# Side-chain changes in a nanobody against a bacterial cyclic nucleotide-binding protein

The target is a bacterial cyclic nucleotide-binding domain-containing protein.

Target sequence: DDKVAFLSAHPIFREIDRDALTQLCQYAKTRKFRKGAVVFSKGDPGDRLLLVMSGTVKIGVSAASGRSTIFNLVAAGALFGEIAFLDGSARTADAVANTACEILTFDKRDFLPFMQSQPVLLMKFIELLCQRLRWV

Starting nanobody, numbered sequentially along the chain: QVQLAETGGGLVQPGGARTLSCAASESPKALFSMGWYRQAPGKPRELVAEISLGGSKNYGDSLKGRFTISRDNAANTVNLQMNNLAPEDTALYYCNANKLKGYSAQVYWGQGTQVTVSS

All structures and outcomes here come from a structural model, so they are plausible predictions that no experiment has checked.

## 1. Y103R

With Y103R, the variant ranks far worse than the starting design. The nanobody's Tyr103, in CDR3, lies against Leu128 and Gln131 on a target helix, and its backbone forms a hydrogen bond to Gln131. Arginine replaces the flat ring with a flexible, positively charged chain, which is probably a poor partner for the hydrophobic Leu128. The model cannot place this variant reliably, so its own contacts are unknown.

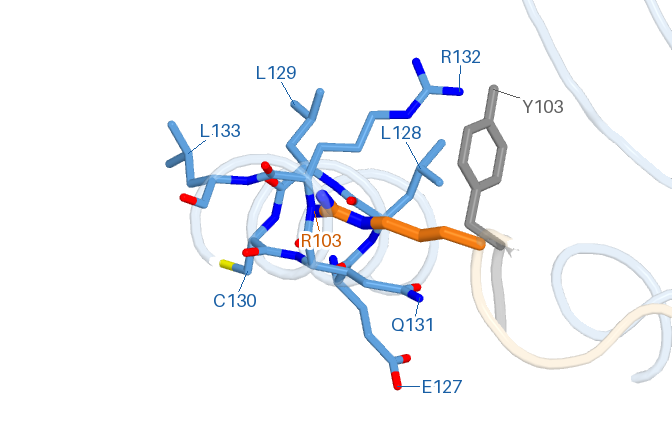
Y103R laid onto the earlier design's pose near target Leu128, Gln131 and Arg132, with the old side chain gray, the new one orange and target residues blue. Throughout, dashed lines are the polar contacts of just the one model drawn; the text counts only contacts that most of the models share.

## 2. Y103V

Y103V reduces predicted binding relative to the starting design. Valine is hydrophobic, but it is short and branched close to the backbone, and it likely cannot cover the target's Leu128 and Gln131 as tyrosine does. No dependable pose emerges, though the outcome suggests that nonpolar character alone is not enough here.

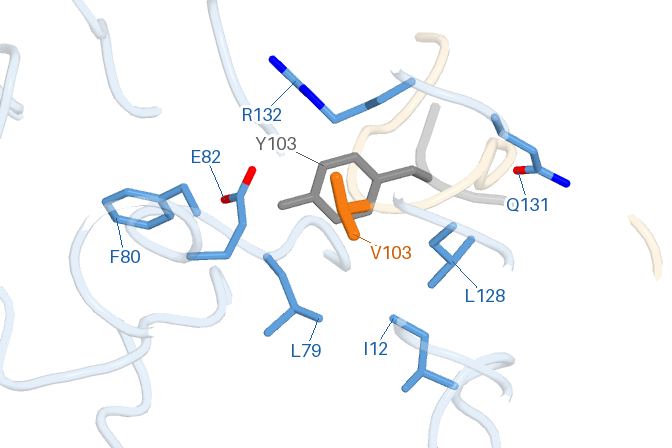
Y103V with target Ile12, Leu128, Gln131 and Arg132.

## 3. S56D

The modelled interaction gets much weaker with S56D. Ser56, in the nanobody's CDR2, only grazes the target's Asp2 and Glu102. Both are acidic, so aspartate would bring a negative charge into a region that already carries it. Repulsion is a reasonable inference, although the variant's placement is too uncertain to confirm it. The starting design remains the current lead.

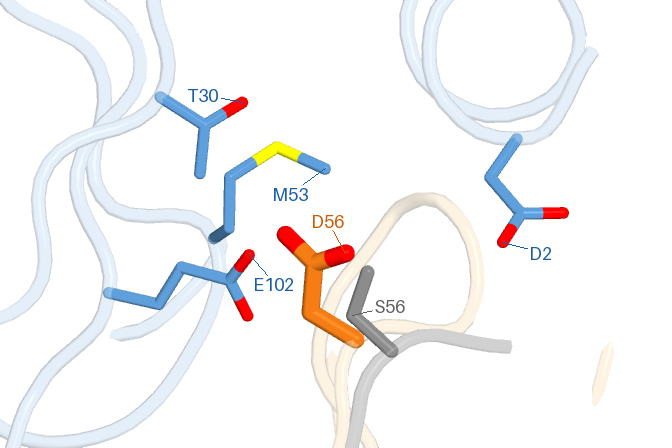
S56D laid onto the earlier design's pose, with target Asp2, Met53 and Glu102.

## 4. Y103Q

Y103Q ranks far below the current lead. Glutamine is neutral and can form hydrogen bonds, but it offers little of the broad nonpolar face that Tyr103 presents to the target's Leu128 and Gln131. The model finds no convincing arrangement for the complex. Since this change adds no charge, loss of the ring is the simplest explanation shared with arginine and valine.

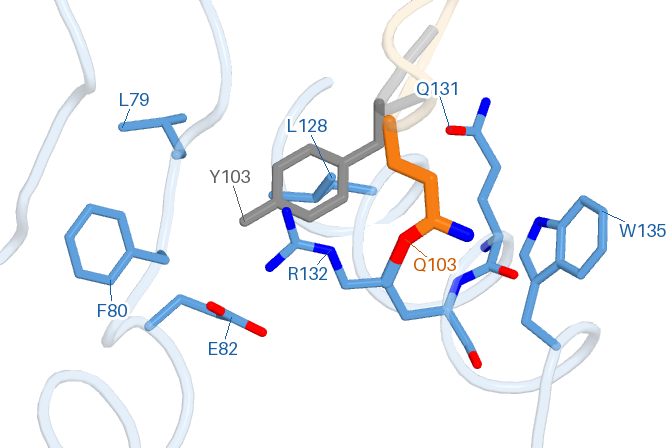
Y103Q with target Leu128, Gln131, Arg132 and Trp135.

## 5. K29L

Predicted binding is sharply reduced by K29L. The nanobody's Lys29, in CDR1, makes only a glancing contact with the target's Ala9, and the leucine variant cannot be positioned with confidence. So faint a contact does not explain so large a loss. Lysine might contribute through its charge or through the shape of the loop.

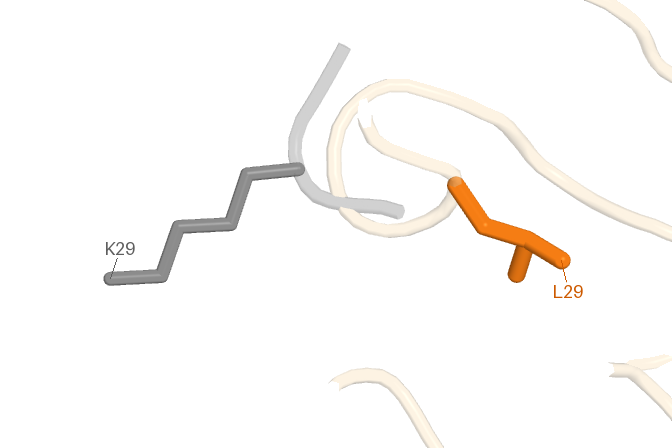
K29L laid onto the earlier design's pose, with no target residue close enough to be drawn.

## 6. Y103D

The Y103D variant ranks much worse than the current lead, which is still the starting design. Aspartate is short and negatively charged, a poor substitute for a ring resting on the target's Leu128 and Gln131, and the resulting pose is unreliable. Positive, negative, neutral polar and small hydrophobic replacements all fare worse, which points to a need for tyrosine's size and shape.

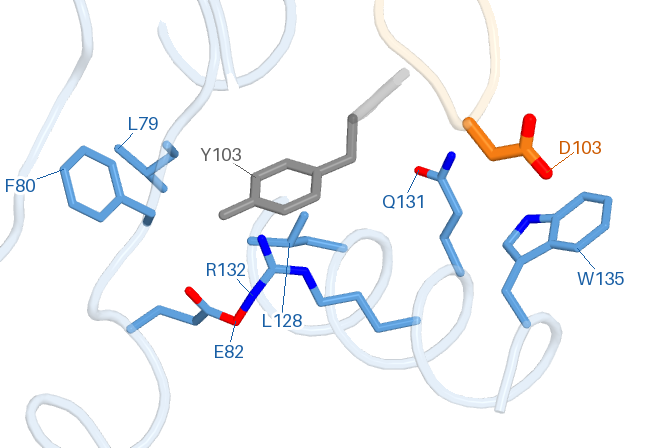
Y103D with target Glu82, Leu128, Gln131 and Arg132.

## 7. S52N

S52N improves predicted binding. In the nanobody's CDR2, Ser52 sits against the target's Phe6. Asparagine keeps that contact and adds a hydrogen bond to the backbone of Met53, on a target strand. Its amide extends farther than the serine hydroxyl, which probably lets it reach a polar group that serine misses. This variant becomes the current lead.

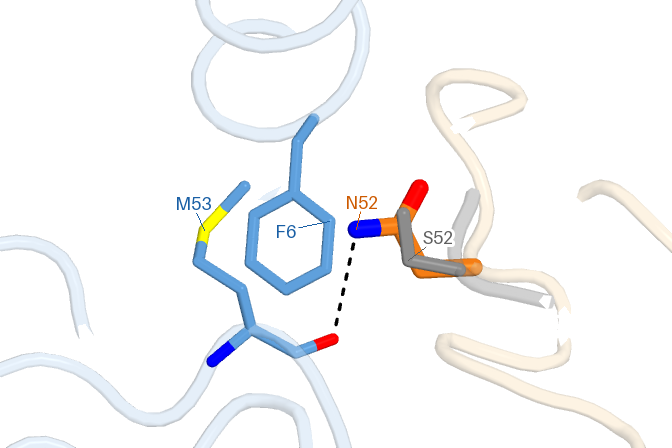
S52N with target Phe6 and Met53.

## 8. G102A

Adding G102A makes the modelled interaction much weaker. The nanobody's Gly102, just before Tyr103 in CDR3, brushes the target's Pro11 and Gln131. Glycine fits tight spaces and permits backbone angles that other residues resist, so even a methyl group could crowd the target or bend the loop. The variant has no trustworthy pose to distinguish these possibilities, and glycine stays.

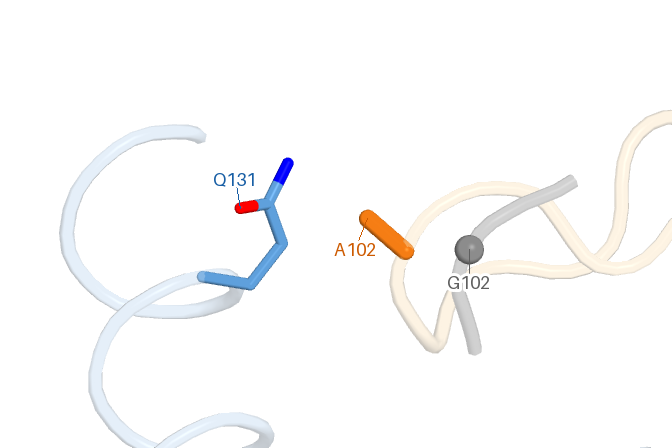
G102A with target Gln131.

## 9. F32M

With F32M, the variant ranks better than the current lead. Phe32, in the nanobody's CDR1, contacts the target's Phe6, Ala9, His10, Ala76 and Gly77. Methionine loses Ala9 and retains the others. No new contact at this position accounts for the gain, but a flexible hydrophobic chain may fit this uneven surface more easily than a rigid ring. The current lead now carries S52N/F32M.

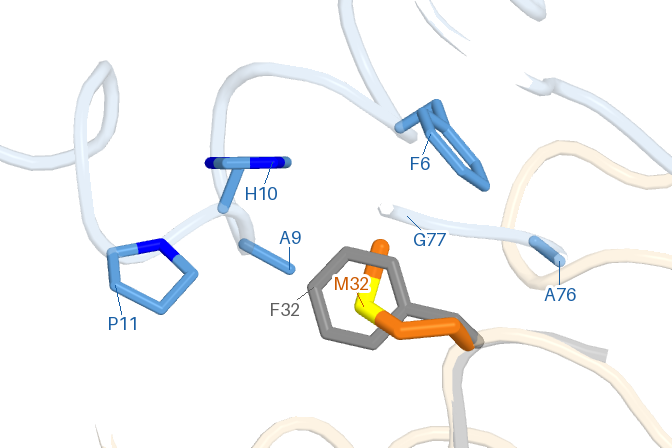
F32M with target Phe6, Ala9, His10, Ala76 and Gly77.

## 10. Y103R

Made in the S52N/F32M background, Y103R greatly reduces predicted binding. In this lead, the nanobody's Tyr103 rests against the target's Pro11, Ile12, Glu127, Leu128 and Gln131. It also hydrogen-bonds to Glu127 and, through its backbone, to Gln131.

Arginine loses both hydrogen bonds and lies against only Gln131 and Arg132, bringing two positive charges close together. Repulsion probably adds to the cost, but the loss of the ring's broad contact is the explanation that also fits valine, glutamine and aspartate. Tyrosine is retained.

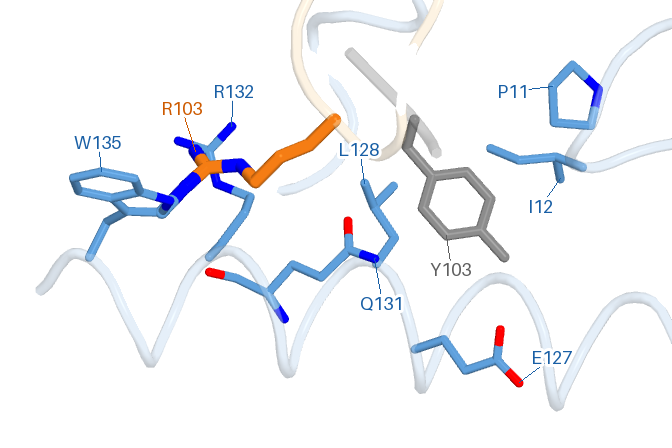
Y103R with target Pro11, Ile12, Glu127, Leu128, Gln131 and Arg132.

## 11. N58T

N58T leaves predicted binding essentially unchanged. The nanobody's Asn58, in CDR2, touches the target's Ser54 and Ala100 and hydrogen-bonds to the Ala100 backbone. Threonine still touches Ala100 but forms its hydrogen bond with Ser54. One polar interaction appears to compensate for the other, suggesting that either small, neutral side chain suits the site. The current lead keeps asparagine.

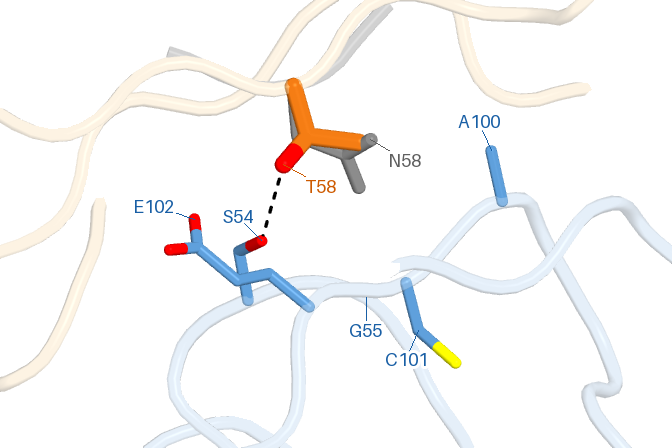
N58T with target Ser54, Gly55 and Ala100.

## 12. V107L

The modelled interaction gets stronger with V107L. Val107, in the nanobody's CDR3, has no persistent contact with the target, whereas the longer leucine just reaches the target's Leu73 and Ala75. Elsewhere, the nanobody's Asn98 gains a hydrogen bond to the backbone of target Ala76. Because leucine's own contact is light, part of the benefit may come from seating CDR3 more favorably. The change is kept, giving S52N/F32M/V107L.

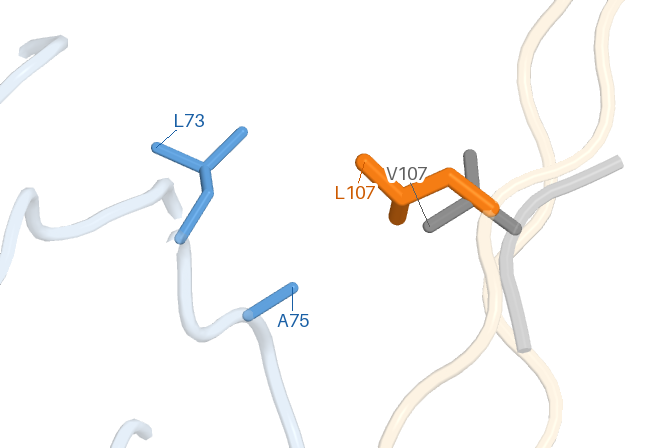
V107L with target Leu73 and Ala75.

## 13. S33N

S33N ranks far worse than the current lead. The nanobody's Ser33, in CDR1, only skims the target's Ala76, and asparagine presses more fully against it. Meanwhile, the nanobody's Asn58 gains contact with target Ala100 and loses a hydrogen bond to Ser54.

These modest shifts do not clearly explain the size of the loss. The larger amide may crowd the site or become buried without a hydrogen-bond partner, unlike the one at position 52. Serine stays.

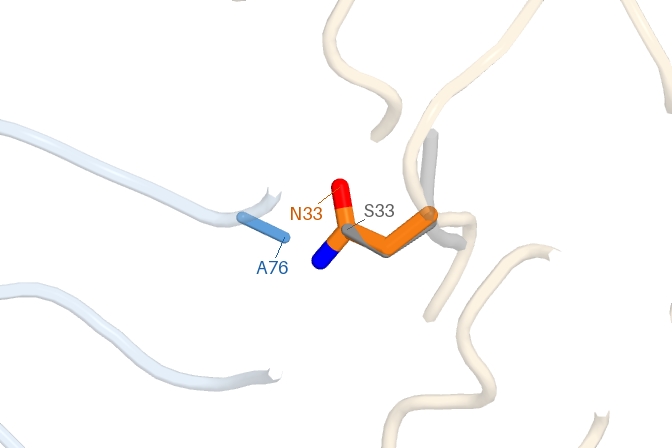
S33N with target Ala76.

## 14. L53V

Predicted binding is improved by L53V. At this CDR2 position, leucine and valine both lie against Phe6 and Ala9 on a target helix. The new contact appears nearby, where the nanobody's Ser56 gains a hydrogen bond to the target's Asp2. The smaller valine may let the loop settle closer while preserving its hydrophobic contacts. This variant, S52N/F32M/V107L/L53V, becomes the current lead.

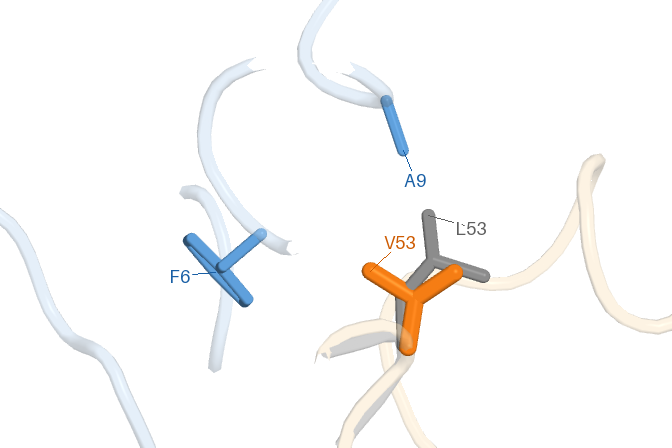
L53V with target Phe6 and Ala9.

## 15. N58R

Against the current lead, N58R ranks much worse. Like Asn58, the nanobody's new arginine touches the target's Ser54 and hydrogen-bonds to the Ala100 backbone, and it even adds a hydrogen bond to Ser54. The losses are in the nanobody's framework: Leu47 no longer contacts target Thr99, and Asp61 loses its hydrogen bond to the backbone of target Lys35.

Since compact threonine is tolerated here, the long, charged arginine probably makes its local contacts at the expense of the neighboring surface. The change is not kept.

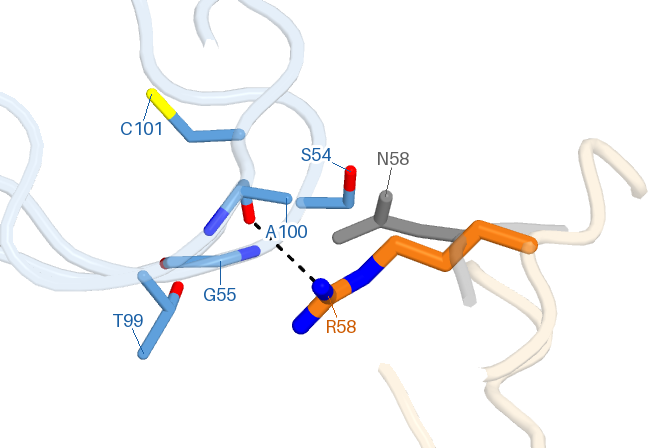
N58R with target Ser54, Gly55, Thr99 and Ala100.

## The best design

The best design carries F32M/S52N/L53V/V107L. It ranks far better than the starting nanobody, and its interface is predicted with confidence.

Final sequence: QVQLAETGGGLVQPGGARTLSCAASESPKALMSMGWYRQAPGKPRELVAEINVGGSKNYGDSLKGRFTISRDNAANTVNLQMNNLAPEDTALYYCNANKLKGYSAQLYWGQGTQVTVSS

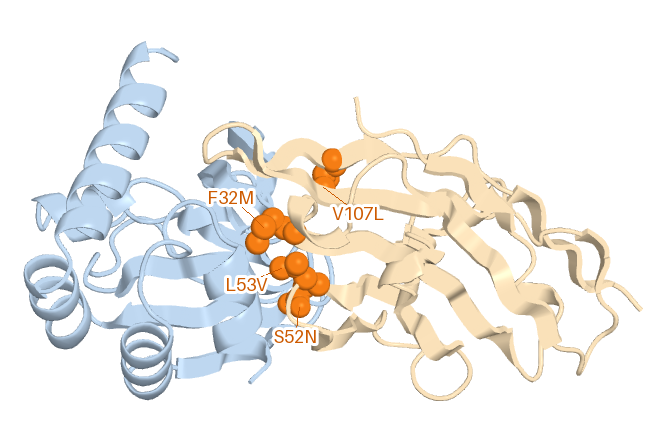
The whole final complex, with the target pale blue, the nanobody pale orange and the side chains that differ from the start as orange spheres.

## What the predictions favor against this target

In CDR3, the predictions favor tyrosine at position 103, where it spans the target's Pro11–Ile12 loop and the helix bearing Glu127, Leu128 and Gln131. Other aromatic residues are untested. Glycine is preferred just before it, and leucine at 107. The nanobody's Leu100 covers target His10, Pro11 and Gly77, its Ala105 meets Ala75, and its Asn98 bonds to the Ala76 backbone, though these positions are not varied.

Around the target's Phe6, moderately sized hydrophobic side chains are favored: methionine at nanobody position 32 and valine at 53. Small, neutral polar residues suit the rest of the CDR2 contact, with Asn52 bonding to the target's Met53 backbone, Ser56 to Asp2, and asparagine or threonine at 58 engaging Ser54 and Ala100. The nanobody's Glu50 adds a bond to the Gly55 backbone. Its framework also contributes, with Tyr37 and Leu47 against target Thr99, and Asp61 against Arg34 and Lys35.

The predictions argue against removing the ring at nanobody position 103, placing an acid at 56 or putting arginine at 58. They also disfavor enlarging Gly102 or Ser33 and replacing Lys29 with leucine, even though these residues hardly touch the target. Throughout, the favored changes are modest adjustments of size and reach that leave the surrounding contacts largely intact.